Q: What is the target?

A: A DUF1330 domain-containing protein from an unclassified Georgenia, possibly just one domain of it.

Target sequence: MTTYVIARIREIMDPDRFDEYRTGMPAALAQYGGRYLVRGALEDVAEGGEPERIAVIEFPSREAADTFWNSEEYTALRNLREGATIVQIGIVDGVMPQP

Q: Where does this helical, 78-residue minibinder sit on it?

Starting binder sequence: SEAEENADYAVSNLRKSIKKGSAEGKLESYKRIIRKYIKELGVDKEFVLRLVEKQLKKKMSKEAREMLRNFYEELKSE

Structure prediction before any mutation:
Amino acid sequence: MTTYVIARIREIMDPDRFDEYRTGMPAALAQYGGRYLVRGALEDVAEGGEPERIAVIEFPSREAADTFWNSEEYTALRNLREGATIVQIGIVDGVMPQP
Amino acid sequence: SEAEENADYAVSNLRKSIKKGSAEGKLESYKRIIRKYIKELGVDKEFVLRLVEKQLKKKMSKEAREMLRNFYEELKSE
């Protein structure tokens, strides 16, 4: 079942390191069947709060997402991001049609 | 392209950092990243100038607009 990784980037303290992270992520994701669906700033807030920086990544399954999250490829990228951002990252399964 | 999307992200973040009154070092980091995409990663300068123009159309203080316009003119002259 499709699984989504949703990131809310609350602060970027080190833009250079975060840029390296961003440039490395697509190739790393592709190795595990992942791809960005949303990647950017919310320019138009329809209701509530300040604009946020959002990323939404799609994986074909929870197993694929978990494997990526624990992979050597992502670990190297996470080390680039460590201390460079304040971020919340969650993993959630997609909604299945009811029978 | 991915490089163009990353340049767009950097330009957007430069404007937001100016609006927030971020430290000069952070502003310079974004300017350096944007120049890297032009000079080293093959993003067309005219494309980046249009990205900055898009950001200049957004609501901001007179001071923030002046800072962002100065960056636009710097890029154009480079």
């Amino acid at each position: 079942m499709t699984t989504y990784v949703i990131a809310r980037i609350r602060e970027i303290m080190d833009p250079d390191r975060f840029d390296e992270y961003r440039t490395g992520m697509p190739a790393a994701l592709a190795q595990y069947g992942g791809r960005y669906l949303v990647r950017g700033a919310l320019e138009d807030v329809a209701e509530g709060g300040e604009p946020e920086r959002i990323a939404v990544i799609e994986f074909p399954s929870r197993e694929a997402a978990d494997t990526f999250w624990n992979s050597e490829e992502y670990t190297a990228l996470r080390n680039l991001r460590e201390g460079a951002t304040i971020v919340q990252i969650g993993i959630v399964d997609g909604v299945m049609p009811q029978p | 392209s991915e490089a163009e999307e990353n340049a767009d992200y950097a330009v957007s973040n430069l404007r937001k950092s100016i609006k927030k009154g971020s430290a000069e070092g952070k502003l310079e980091s974004y300017k350096r990243i944007i120049r890297k995409y032009i000079k080293e990663l093959g993003v067309d300068k005219e494309f980046v100038l249009r990205l900055v123009e898009k950001q200049l159309k957004k609501k901001m203080s007179k001071e923030a607009r002046e800072m962002l316009r100065n960056f636009y003119e710097e890029l154009k002259s480079e």

A: The site spans the target's helical residues P15, D16, F18, D19, R22, T23 and P26, and its strand residues E11, I12, R39, G40, L42 and R53. The binder meets it mainly with helices 1 and 2. Every structure and binding outcome here is computed, not measured.

Q: Taking the start as the current lead, how does the Y9R candidate compare in affinity?

A: It is predicted to fall far short. The binder's Y9, on helix 1, lies against the target's F18, R22, G40 and R53. With arginine, no reliable complex emerges, plausibly because a flat ring gives way to a positive charge beside the target's arginines.

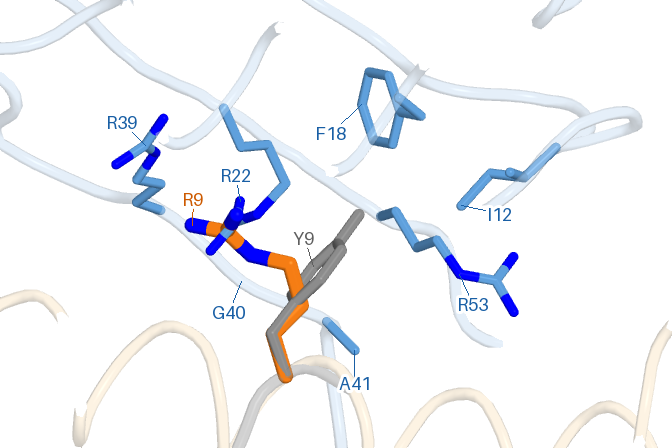
Y9R overlaid on the earlier pose near target F18, R22, G40 and R53, with the old side chain gray, the new one orange and target residues blue. Each close-up shows one of several predicted models, with close polar atoms joined by dashes; the text goes by what most predictions agree on, which may be fewer bonds.

Q: Do N13W, Y30L, I33H and K58R together strengthen, weaken or preserve binding?

A: They weaken it greatly, by this estimate. In the current lead, N13 hydrogen-bonds to target R53, Y30 and I33 rest on target P15, and loop residue K58 pairs with target E43. The candidate's placement is uncertain, and no single edit can be blamed.

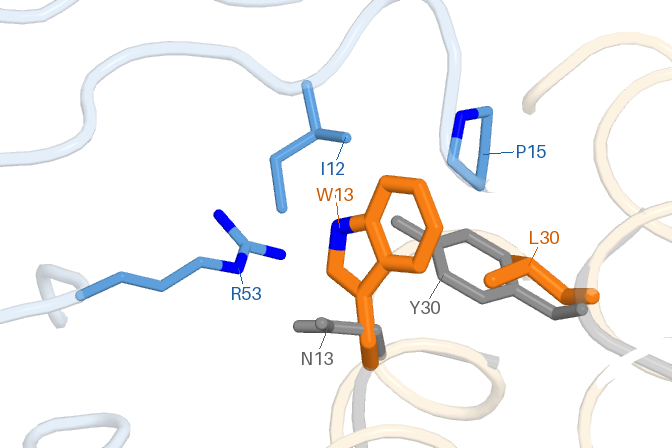
N13W and Y30L overlaid on the earlier pose, with target I12, P15 and R53.

Q: Would I33L alone make a stronger or weaker binder?

A: Much weaker, in the prediction. I33, on helix 2, fits against the target's P15 and D19, and leucine yields no dependable arrangement. Both are equally sized and hydrophobic but branch differently, so exact shape probably matters.

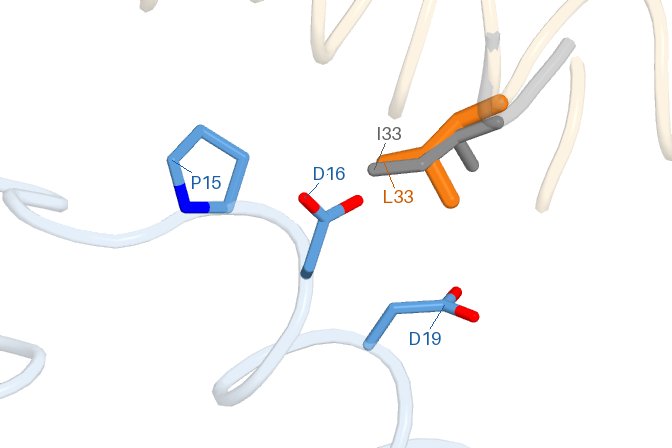
I33L beside target P15, D16 and D19.

Q: After K58R alone, does the binder hold on more or less avidly?

A: Apparently neither; predicted binding looks unchanged. Arginine keeps the salt bridge to target E43 and adds its backbone and target D44, while binder R15 also reaches E43. These extra contacts bring no clear gain, and K58 stays.

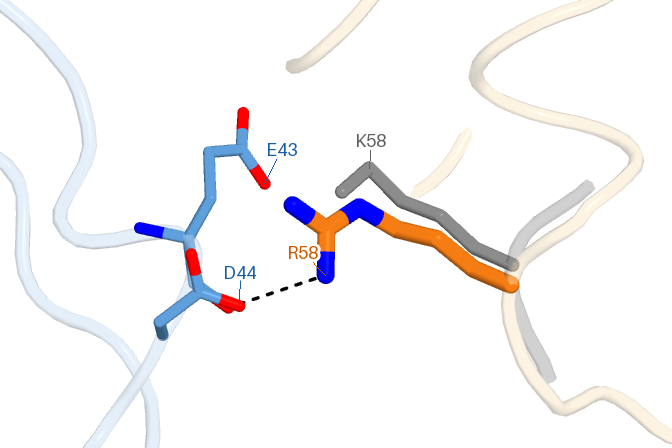
K58R with target E43 and D44.

Q: With E2I, Y9L, I33V and Y37N, is binding tightened or loosened?

A: Greatly loosened, by the look of the model. Binder E2 normally touches target P26, and Y37 leans on target D19 and hydrogen-bonds to it. Positions 9, 33 and 37 all shrink, so lost packing may explain why no convincing complex forms.

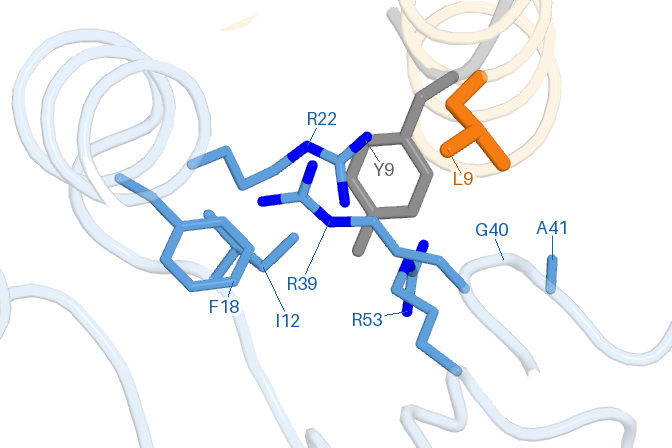
Y9L overlaid on the earlier pose, near target F18, R22, G40 and R53.

Q: Where does K16N stand relative to the current lead?

A: Level with it, as computed. Binder K16 puts a positive charge near target R53, whereas asparagine only grazes that residue. Removing the apparent repulsion makes little difference, and the edit is not kept.

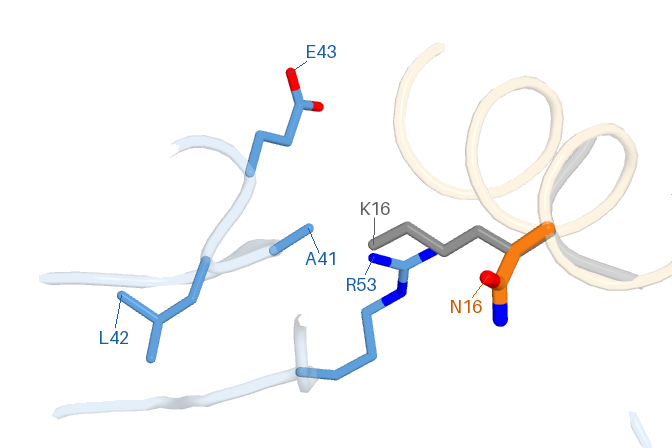
K16N with target A41, L42, E43 and R53.

Q: How does a candidate with S12N, K26P, Y30W and K36H compare?

A: Its predicted affinity falls far short, and its position is unresolved. In the current lead, S12 hydrogen-bonds to target E43 and K36 pairs with target D19. K26 pairs with target E11, bonds to the I12 backbone and touches P15. Proline cannot make those polar contacts and may distort helix 2, though the other edits could contribute.

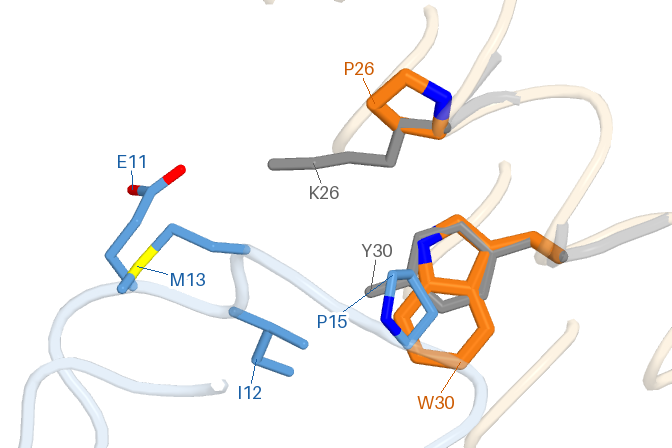
K26P and Y30W overlaid on the earlier pose, with target E11, I12, M13 and P15.

Q: What is your estimate for I33K with Y37N?

A: They weaken binding sharply, by this estimate, leaving no trustworthy pose. Lysine puts a charge where isoleucine covered target P15, and asparagine may be too short to replace tyrosine against target D19.

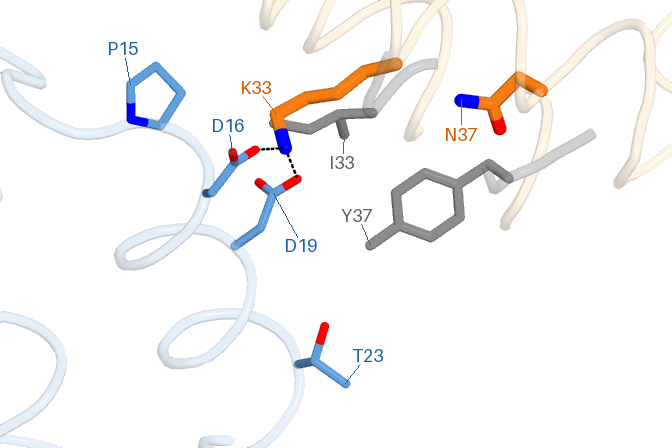
I33K and Y37N with target P15, D16, D19 and T23.

Q: Would E2M with Y9E be stronger or weaker?

A: Far weaker, the model suggests, with no settled placement. Glutamate might seem to suit the target's R22 and R53, but it lacks the ring that lies against target F18. The change at E2, beside target P26, may also play a part.

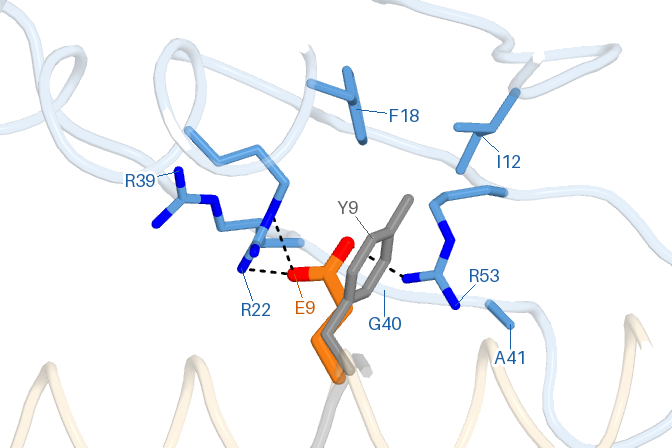
Y9E near target F18, R22, G40 and R53.

Q: After K36M and Y37I, is binding more or less avid?

A: Much less avid, it seems from the prediction, which finds no clear docking. Neither hydrophobic replacement can supply the original salt bridge or hydrogen bond to target D19, probably leaving that acid poorly partnered.

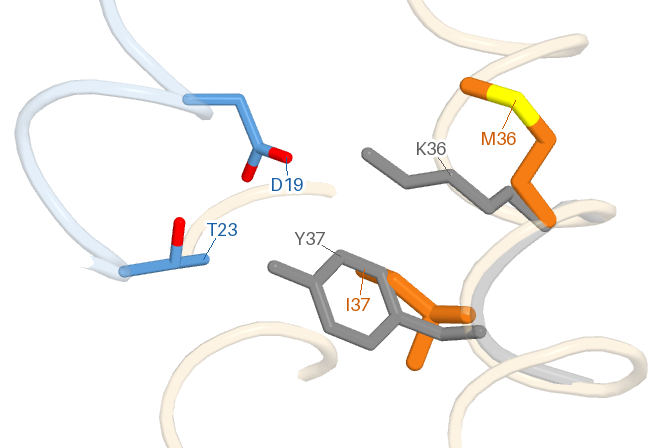
K36M and Y37I overlaid on the earlier pose, with target D19 and T23.

Q: Does Y30V tighten or loosen binding?

A: It loosens it greatly, as modelled, and the pose becomes uncertain. The binder's Y30 lies against target P15, and aromatic rings often pack well on proline. Valine likely lacks the reach, though tyrosine may also support the binder's fold.

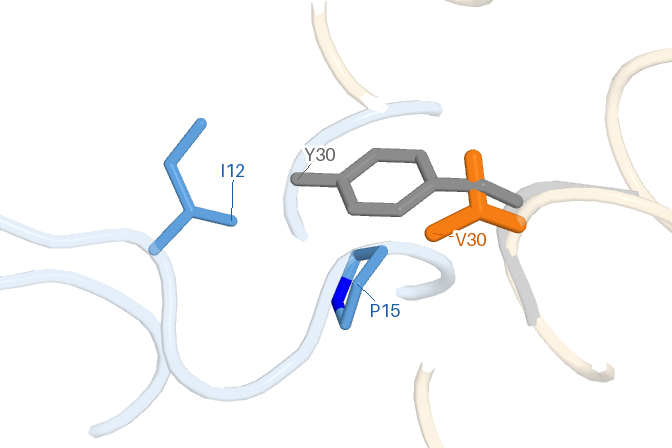
Y30V overlaid on the earlier pose, with target I12 and P15.

Q: Where does a candidate with E2S, S17G, Y30V and Q55F stand?

A: Far behind the current lead in predicted binding, without a credible pose. Binder S17 and Q55 have no lasting target contact, and E2 touches target P26. Y30V was damaging alone and could account for this; the other edits do not rescue it.

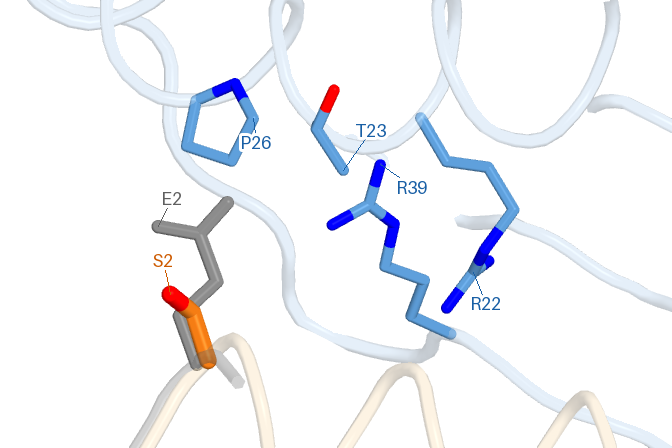
E2S overlaid on the earlier pose, with target R22, T23, P26 and R39.

Q: How does Y9F with G25K compare?

A: It is predicted to outperform the start and becomes the current lead. F9 keeps tyrosine's contacts and adds target I12. Binder E2 and E5 gain salt bridges to target R39, while K58 loses its bridge to target E43. Shedding the hydroxyl may suit this partly hydrophobic patch. K25 makes no steady contact but could stabilize helix 2 better than glycine, so the credit cannot be divided.

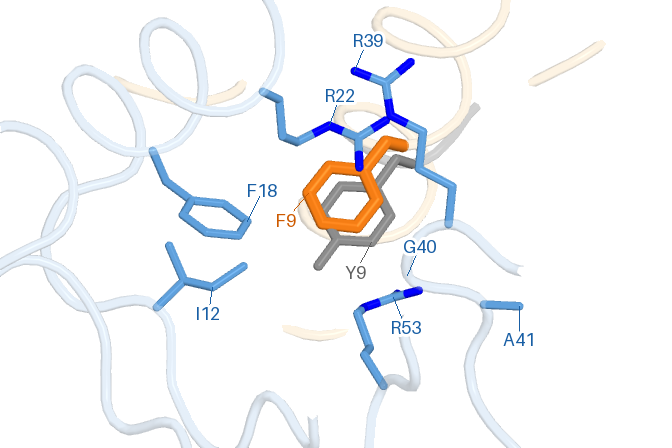
Y9F with target I12, F18, R22, G40 and R53.

Q: Do F9Y and K36E strengthen, weaken or preserve binding?

A: They weaken it greatly, by this estimate. Y9 loses target G40, and the bridges to target R39 disappear as binder E2 returns to target P26. E36 no longer engages target D19. Charge reversal beside that acid is a likely cause, but the tyrosine may contribute.

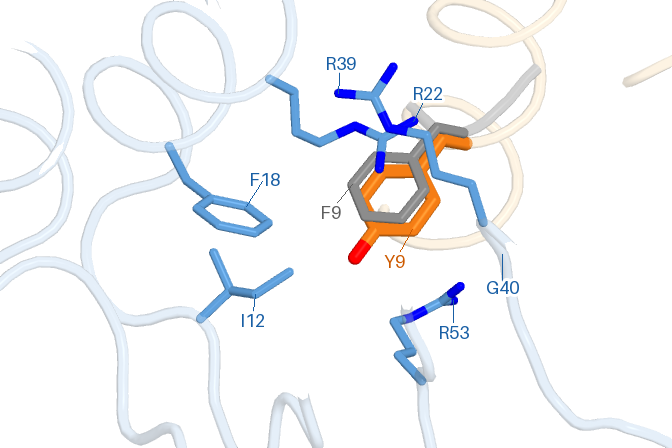
F9Y with target I12, F18, R22, R39, G40 and R53.

Q: Would E2G be stronger or weaker?

A: Neither; predicted binding is comparable. Glycine gives up the salt bridge to target R39, suggesting that this pairing near the binder's tip is dispensable. The current lead retains E2.

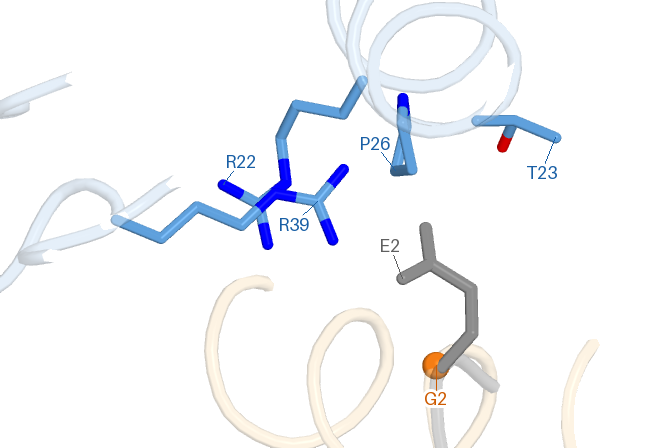
E2G with target R22, T23, P26 and R39.

Q: After K36Q, is binding more or less avid?

A: Less avid, according to the prediction. Neutral glutamine loses lysine's salt bridge to target D19 and forms no steady substitute. This lone edit suggests that the positive charge itself is useful.

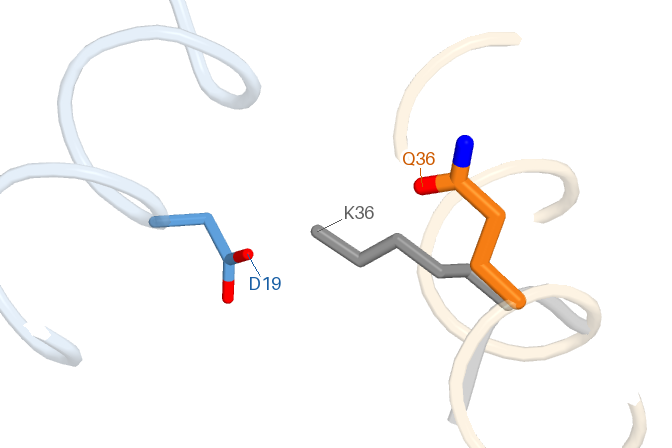
K36Q with target D19.

Q: With N13E, is binding tightened or loosened?

A: Tightened, by the look of the model, making this the current lead. The hydrogen bond to target R53 becomes a salt bridge, and E13 nestles against target I12 and R53. Complementary charge and extra reach probably help. Binder E2 regains target P26, while binder S12 and K26 lose contacts with target R53 and M13, respectively.

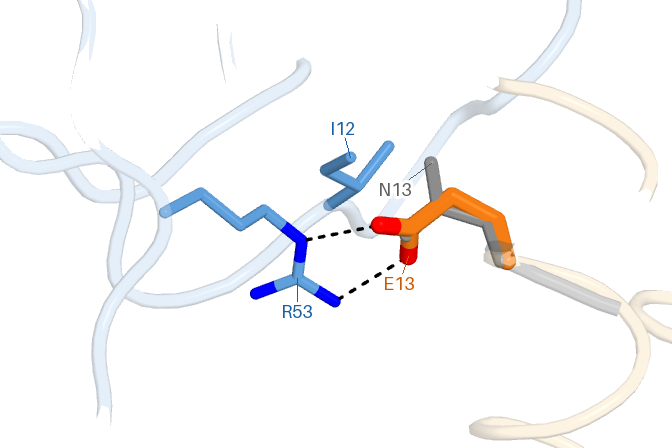
N13E with target I12 and R53.

Q: Where does a candidate with binder edits K16S, K39R, L41A and F47Y stand?

A: Ahead in predicted binding, so all are kept. K16 lay against target L42 and near the like-charged R53; serine merely brushes L42. Less repulsion might help, but K16N was neutral on the starting design. The other edited residues, on helices 2 and 3, have no steady target contact, and binder E2 leaves target P26. The contacts do not settle the cause.

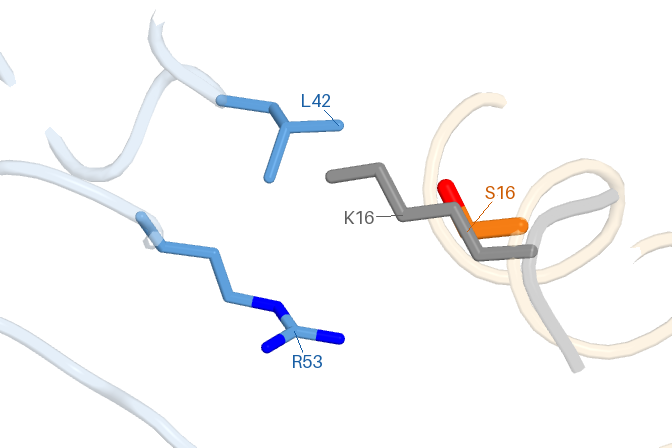
K16S with target L42 and R53.

Q: Which design is best overall?

A: That last candidate, carrying Y9F, N13E, K16S, G25K, K39R, L41A and F47Y. Its interface is confidently modelled, and its predicted binding is far better than the start's.

Final binder sequence: SEAEENADFAVSELRSSIKKGSAEKKLESYKRIIRKYIREAGVDKEYVLRLVEKQLKKKMSKEAREMLRNFYEELKSE

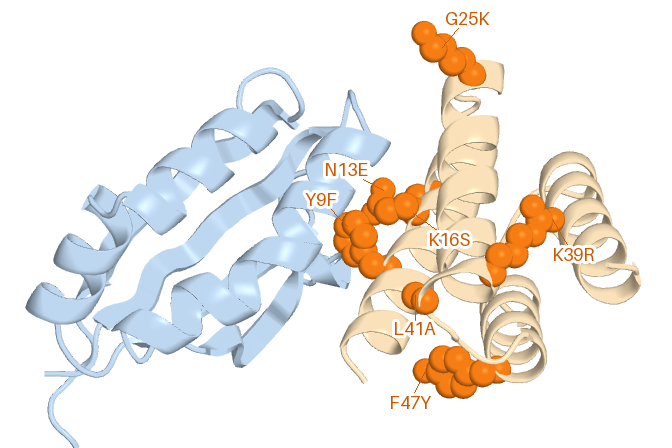
The final complex, with the target pale blue, the binder pale orange and side chains that differ from the start as orange spheres.

Q: What does this target want from a binder?

A: On helix 1, the predictions favor an aromatic ring at position 9, phenylalanine in the best design, against target I12, F18, R22 and G40. They also favor glutamate at 13, facing target R53.

On helix 2, they favor Y30 and I33 against target P15, and a positive side chain at 36 for target D19. The best design also keeps Y37 on D19, K20 and K26 paired with target E11, and R32 with target D16, though none was tested alone.

The predictions argue against arginine at 9, valine at 30, even leucine at 33, and removing the positive charge at 36. Positions 2 and 58 appear more forgiving, and extra salt bridges there need not improve predicted binding.